# A minibinder against a fungal alpha/beta hydrolase fold protein

The target is an alpha/beta hydrolase fold-3 domain-containing protein from fungi; the sequence shown may be one domain of it.

Target sequence: MALQHKLPAGILDLILFNPVTDTYNKSTSYATFKHGPFLTEASMDWMVDAFLPNEADRKNAMTSPLTFASDEVLRQFPRTLIILADLDPLVDEGRNFADRLQKLGVDAAVVRAVGQMHAFFLLKPTRQSPTARMIVEMVTARIQRAFMLPMKV

The site is a largely hydrophobic strand with the loops and helices around it. The 91-residue binder pairs its first strand with that strand through backbone hydrogen bonds.

Starting binder: GPRTVLIYIPLVERGVAIEIYIYLTFEEDAEPKYILRVEVRVDASGDADFIIDDIKKKVKDIVEGSINIPADVEVNIITKNGTISYKLELN

Here is the predicted structure of the unmutated complex.
Amino acid sequence: MALQHKLPAGILDLILFNPVTDTYNKSTSYATFKHGPFLTEASMDWMVDAFLPNEADRKNAMTSPLTFASDEVLRQFPRTLIILADLDPLVDEGRNFADRLQKLGVDAAVVRAVGQMHAFFLLKPTRQSPTARMIVEMVTARIQRAFMLPMKV
Amino acid sequence: GPRTVLIYIPLVERGVAIEIYIYLTFEEDAEPKYILRVEVRVDASGDADFIIDDIKKKVKDIVEGSINIPADVEVNIITKNGTISYKLELN
């Protein structure tokens, strides 16, 4: 789902918030956060069923890159920042995806926002927290630096 | 050549699955130098009209709160029944 739309050429930096990286297999955090506190396993099941009603469509590199993307495809990822809300069924697959990218030599960083829920930077109560504000500042600085860095081949 | 940063944000809003893709493009020799294109994919097996205003507000909050770059902002909300396109006015 996050990668359903192949990365277009010319992406120099990729920033992923609790990405959906495996629509076929469930990581342990689905069980841990089955009932919330915010995003649930049921909500994720509904989302996957809605976008990918045919289960066979979940078994490919674009919909489930964590499990089904080849090493060759993943080596071509741009510099990547993965930001993970801690209390989220997607947290483990996001970490595992970052780990896979790192092992393949991609410049992939992962930041885990302790105690935060899915979409914490969007909701007015949680968006004002010190952690949410720091994540926004980090992303802003990353974007600014991405445009000022020399182009590397 | 043009430089693009892509930001991806999946969320569920009022029982509707939403994926937000933010493409921020810089091109040194262009006018304007910065273009922000927001694509919102909405899982709407039916009519999504009831959530469109909420999506517009969230997009505005994200862009204003997270991106402090003077850019022209184009938004496309893509549903199964069509695409809603508008330009986002920023302060």

All structures and changes in binding described here are predicted, not measured. Swaps are always in the binder, and each candidate is compared with the working design, the best one so far.

## The paired strand and its neighbours

The first candidate is Arg3→Phe/Ile7→Tyr. Arg3 lies against target Leu12 and Phe147 and hydrogen-bonds to the latter's backbone, while Ile7 rests on target Ile15 and Phe17. With these swaps, predicted affinity falls sharply. Phe3 turns to target Pro8 and Ile11, Tyr7 keeps only target Phe17, and binder Thr4 loses its backbone pairing with target Leu12. The end of the strand appears to slip, though either swap could be responsible.

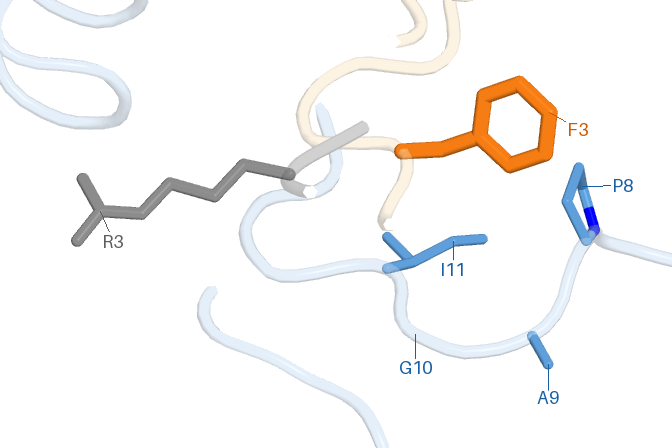
Arg3→Phe near target Pro8 and Ile11, with the old binder laid onto the new pose, the old side chain gray, the new one orange and target residues blue. These views use one predicted model apiece and draw its polar contacts as dashes; the discussion ignores those that don't recur across predictions.

Tyr21→Leu/Asp43→Trp alters the second and third strands. Tyr21 hydrogen-bonds to the backbone of target Met1 and Ala2, and Asp43 meets target Ala50 and Phe51. The prediction is a probable wash. Leu21 makes no lasting contact and Trp43 keeps target Phe51, so the tyrosine's bonds seem dispensable or compensated.

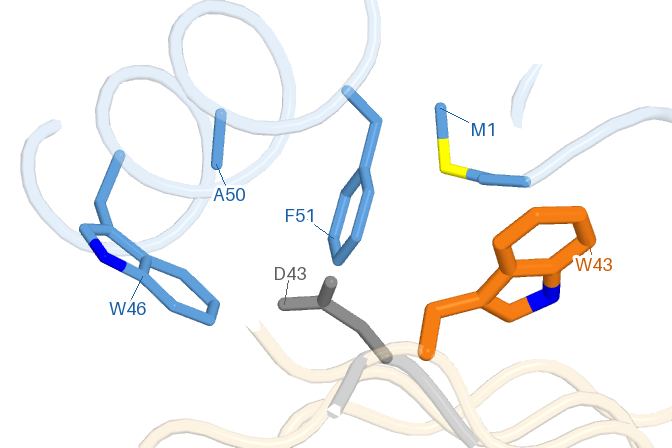
Asp43→Trp beside target Trp46, Ala50 and Phe51.

In Leu6→Ile/Ser66→Glu, the old leucine sits against target Ile11 and Leu14, and the serine, on the binder's helix, grazes target Val136 and Thr140. The binder is expected to bind just as tightly. Ile6 preserves the strand pairing and adds target Pro8, while Glu66 engages the serine's neighbours more closely, without evident benefit.

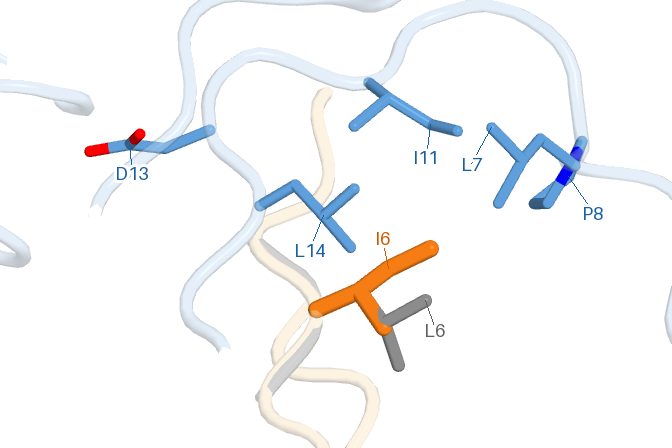
Leu6→Ile among target Pro8, Ile11 and Leu14.

Pro2→Leu/Leu11→Phe replaces a loop proline that brushes target Gly10 and Met151, and a first-strand leucine resting on target Leu122. The computed result is no change in binding. Leu2 stays peripheral and Phe11 meets the same target leucine, so the ring probably adds little.

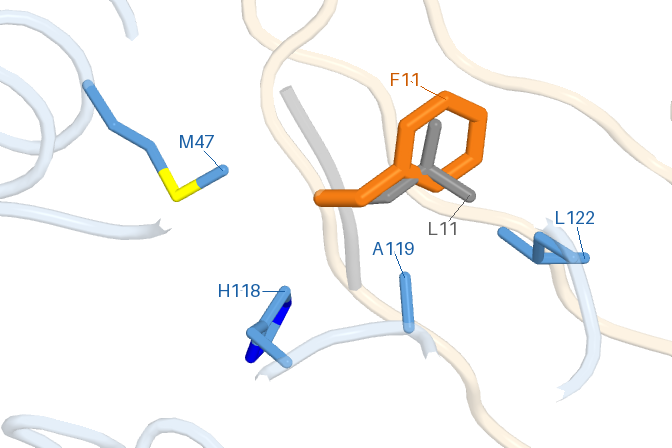
Leu11→Phe near target His118, Ala119 and Leu122.

Lys58→Ala/Asp61→Thr removes charges from the helix, where Lys58 lightly touches target Leu123 and Asp61 skims target Lys124 and Arg127. The candidate is predicted to perform like the working design. Both new residues only graze target Leu122, apparently trading one loose contact for another.

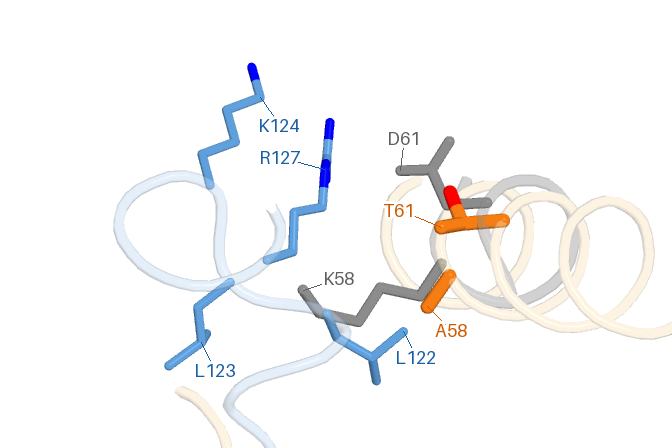
Lys58→Ala/Asp61→Thr with target Leu122, Leu123, Lys124 and Arg127.

Val5→Phe/Tyr8→Phe returns to the paired strand. Val5 contacts target Asp13, Ile15 and Phe147; Tyr8 contacts target Ala2, Leu16 and Pro19 and hydrogen-bonds to the alanine's backbone. These swaps are expected to leave a weaker binder. Phe5 reaches further, to target Arg142, Ile143 and Ala146, while Phe8 retains only target Leu16 and the backbone pairing. Crowding at position 5 or the lost hydroxyl at position 8 could explain the decline.

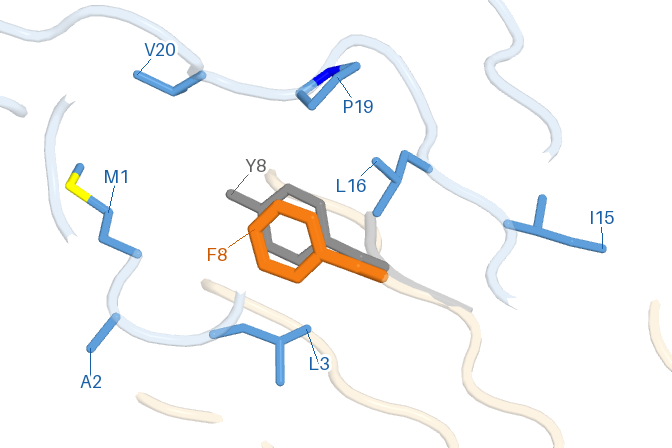
Tyr8→Phe near target Ala2, Leu16 and Pro19.

## The target helices on either side of the strand

Asp43→Tyr/Ser85→Gly changes the aspartate beside target Ala50 and Phe51, and a fifth-strand serine outside the interface. Predicted affinity stays where it was. Tyr43 covers the same target residues, suggesting that an aromatic ring offers no advantage here.

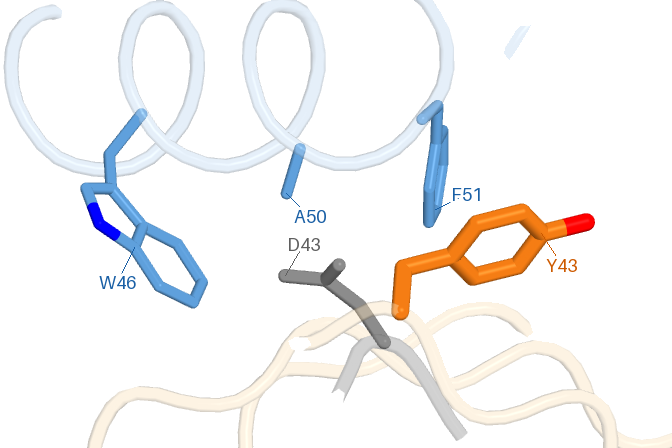
Asp43→Tyr beside target Trp46, Ala50 and Phe51.

Val12→Ile/Asp61→Glu adds a carbon to each side chain. Val12, on the first strand, touches target Leu39, and Asp61 is just within reach of target Lys124 and Arg127. The prediction is a probable improvement, and this becomes the working design. Ile12 extends to target Ser43 and Met47, while Glu61 forms a salt bridge with target Lys124 and a backbone hydrogen bond to target Arg127. Longer reach with unchanged chemistry plausibly helps, though the two contributions cannot be separated.

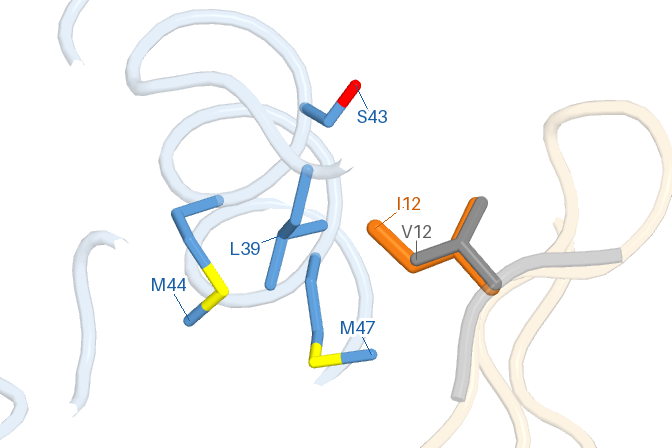
Val12→Ile among target Leu39, Ser43, Met44 and Met47.

Ala44→Ser/Lys57→Glu involves third-strand and helix residues that have no stable target contact. The binder is expected to bind just as tightly. Neither replacement finds a partner, which probably explains the result.

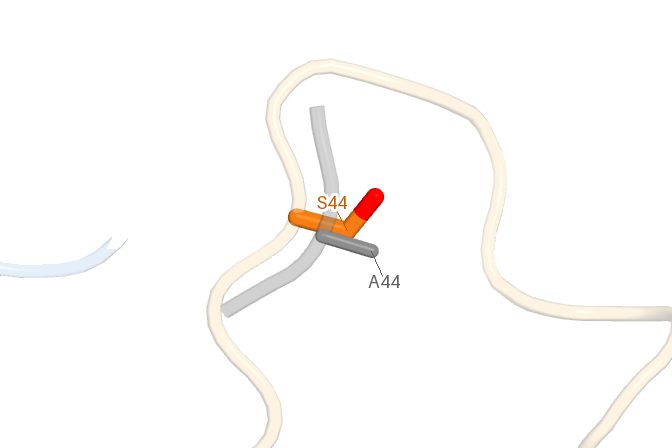
Ala44→Ser, with no target residue close enough to draw.

Val5→Tyr/Ile7→Met changes neighbours on one face of the paired strand, Val5 by target Ile15 and Phe147, and Ile7 on target Ile15 and Phe17. The computed result is a far worse binder. Tyr5 hydrogen-bonds to target Asp13 and the backbone of target Arg142, and Met7 keeps the isoleucine's partners, but binder Leu24 loses target Ile143. The ring may disrupt nearby packing, and losing two beta-branched residues, which favor strands, may add to the cost.

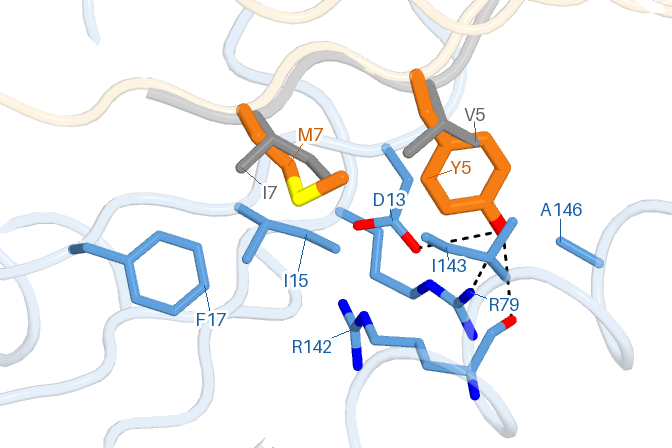
Val5→Tyr/Ile7→Met with target Asp13, Ile15, Phe17, Arg142 and Ile143.

Ile7→Phe/Gly65→Phe replaces the same isoleucine on target Ile15 and Phe17, plus a helix glycine that skims target Arg127 and Val136. In the prediction, this candidate matches the working design. Phe7 adds target Val139 and Ile143, and Phe65 leans on target Arg127, while binder Ile67 and Ile69 lose contacts. Position 7 can evidently hold a ring, with gains and losses perhaps cancelling.

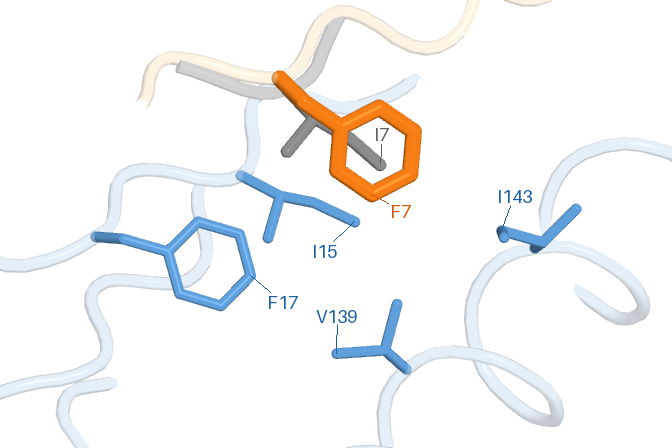
Ile7→Phe among target Ile15, Phe17, Val139 and Ile143.

## Around target Trp46 and Phe51

In Glu19→Val/Asp43→Arg, the second-strand glutamate touches target Met1 and Phe51 and hydrogen-bonds to the methionine's backbone; the aspartate touches target Ala50 and Phe51. The swaps are expected to leave a stronger binder, and both are carried forward. Val19 sits against target Ala2 and Phe51, Arg43 keeps the aspartate's partners, and binder Ala17 gains target Trp46. Removing acidic groups from a hydrophobic patch is a likely reason.

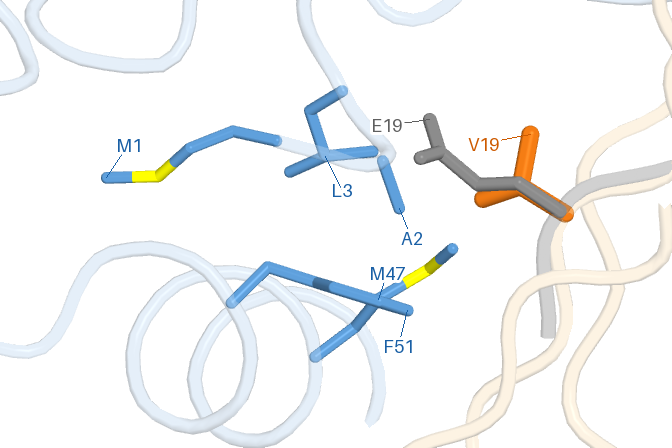
Glu19→Val near target Met1, Ala2, Met47 and Phe51.

Ala44→Ser/Lys57→Glu recurs on this working design, where Ala44 brushes target Trp46 and Lys57 still has no steady partner. Modelled affinity stays where it was. Ser44 and Glu57 appear as peripheral as the residues they replace, and new contacts elsewhere, including binder Arg41 with target His5, bring no clear gain.

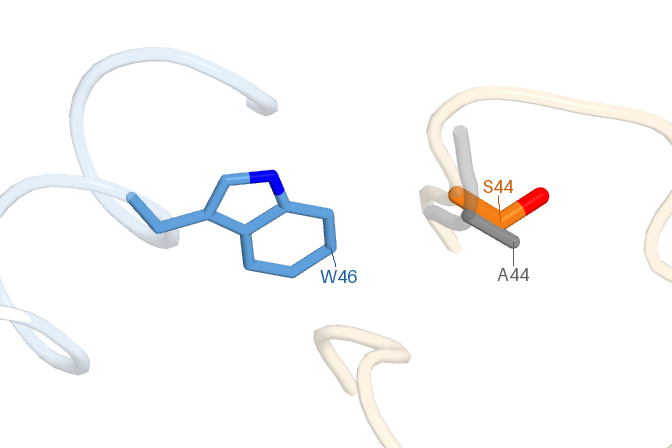
Ala44→Ser beside target Trp46.

Pro32→Gly/Ala44→Ser combines the same swap near target Trp46 with removal of a third-strand proline that lies outside the interface. The prediction is a probable improvement, and both swaps join the working design. Gly32 makes no lasting contact and Ser44 only grazes target Phe51, so direct contacts do not explain it. Binder Arg3, Val5 and Leu11 gain target Phe147, Ile143 and Ala119 respectively, while some other contacts lapse. The sheet may settle differently without the proline.

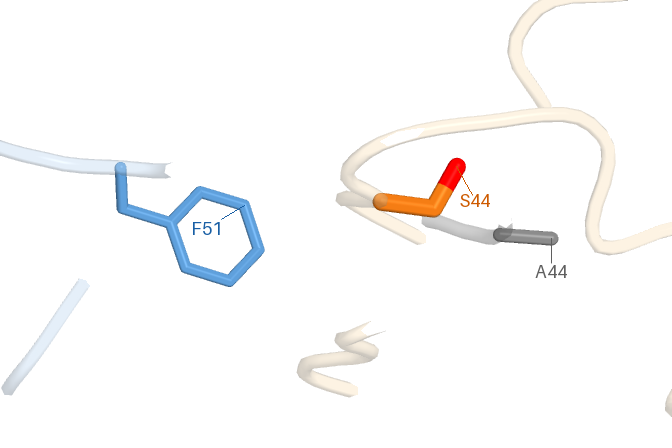
Ala44→Ser beside target Phe51, with the old binder laid onto the new pose.

Ile12→Val/Ser44→Ala restores two starting residues. Ile12 now touches target Leu39, Ser43, Trp46 and Met47, and Ser44 skims target Phe51. The binder is expected to bind just as tightly, and the working design stands. Val12 loses the target serine but keeps the hydrophobic partners, and Ala44 remains marginal. This hints that Glu61 and Gly32 matter more to the earlier gains, although neither is tested alone.

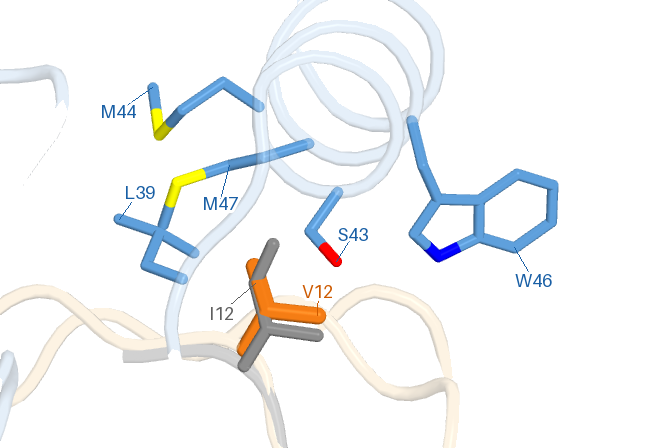
Ile12→Val among target Leu39, Ser43, Trp46 and Met47.

## Around target Pro19 and Val20

Pro10→Tyr/Ile20→Trp enlarges residues on the first and second strands. Pro10 rests on target Val20, with a backbone hydrogen bond to target His118, and Ile20 lightly touches target Leu122. The candidate is predicted to underperform the working design. Tyr10 adds target Met44, Met47 and Leu90, and Trp20 presses on target Leu122, but binder Leu11 loses target Ala119 and Leu123, and binder Val5 loses target Ile143. Either ring may push the strand out of its close fit.

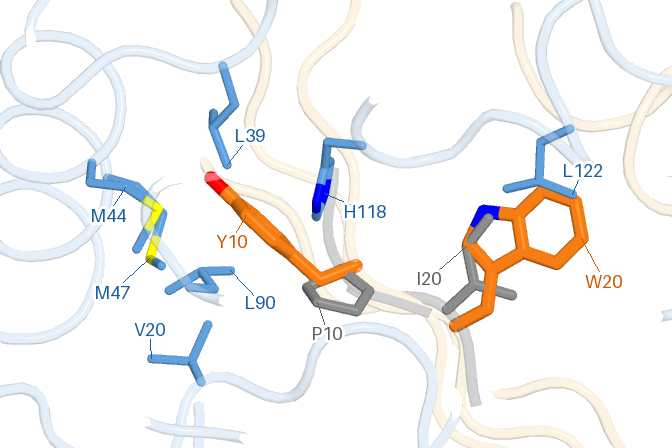
Pro10→Tyr/Ile20→Trp with target Val20, Met44, Met47, Leu90, His118 and Leu122.

In Tyr8→Phe/Leu36→Phe, the tyrosine contacts target Ala2, Leu3, Leu16 and Pro19 and hydrogen-bonds to the backbone of target Met1; the third-strand leucine touches target Phe147. The computed result is no change in binding. Phe8 keeps the strand pairing and target Leu16 and Pro19, while Phe36 adds target Ile143. The hydroxyl seems dispensable, making Phe5 the likelier cause of the decline with Val5→Phe/Tyr8→Phe.

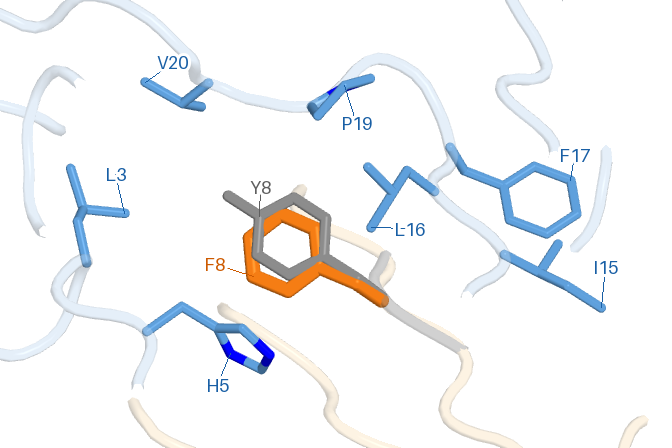
Tyr8→Phe near target Leu3, Leu16 and Pro19.

Tyr8→Val/Arg43→Gln replaces that same tyrosine, which spans the target's N-terminus, Leu16 and Pro19, and an arginine now only brushing target Phe51. The swaps are expected to leave an equally good binder. Val8 keeps just target Leu16 and the backbone pairing, and Gln43 stays at the margin. Position 8 probably depends more on its backbone than its ring, and position 43 appears not to need a positive charge.

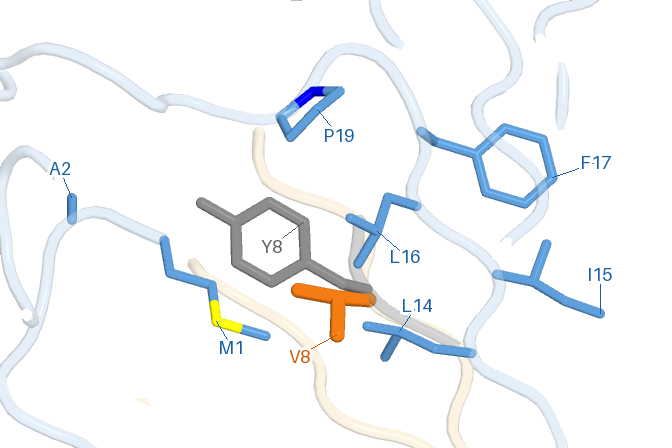
Tyr8→Val near target Ile15, Leu16, Phe17 and Pro19.

## The whole interface

The best design carries Val12→Ile/Glu19→Val/Pro32→Gly/Asp43→Arg/Ala44→Ser/Asp61→Glu. It is predicted to bind far better than the starting binder, and its interface is modelled with confidence.

Final binder: GPRTVLIYIPLIERGVAIVIYIYLTFEEDAEGKYILRVEVRVRSSGDADFIIDDIKKKVKEIVEGSINIPADVEVNIITKNGTISYKLELN

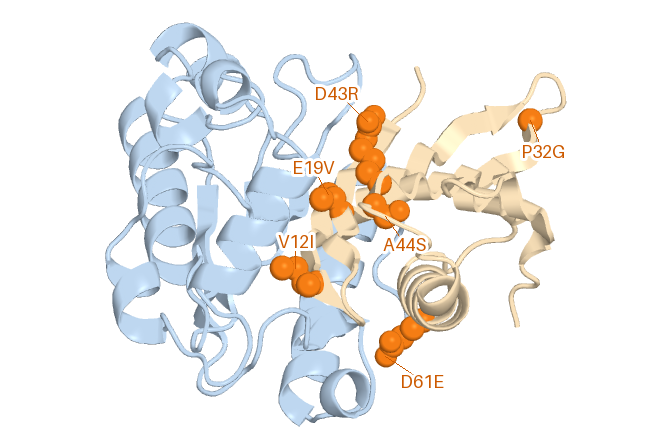
The final complex, with the target pale blue, the binder pale orange and side chains that differ from the start as orange spheres.

The predictions favor a binder whose residues 4, 6 and 8 pair with the target's backbone, supported by compact hydrophobic side chains. Val5, Ile7 and Ile9 cover target Ile15 and Phe17, Pro10 meets target Val20, and isoleucine or valine at position 12 meets target Leu39 and Met47. Position 8 accepts tyrosine, phenylalanine or valine.

On one flank, the predictions favor removing acids near target Phe51, with valine at binder position 19 and considerable freedom at 43. On the other, binder Leu24, Phe26 and Leu36 enclose target Phe147. Glu61 and Gly32 belong to favored pairs, but their roles are uncertain: in the final model Glu61 lies against target Val136 without its earlier salt bridge, and any effect of Gly32 is presumably indirect.

The main swaps to avoid are aromatic rings at position 5 and the combinations Arg3→Phe/Ile7→Tyr and Pro10→Tyr/Ile20→Trp, though all this evidence comes from paired swaps. Phenylalanine is tolerated at positions 7, 11 and 36 without a gain, so the predictions favor preserving the strand's fit over adding bulk for extra contacts.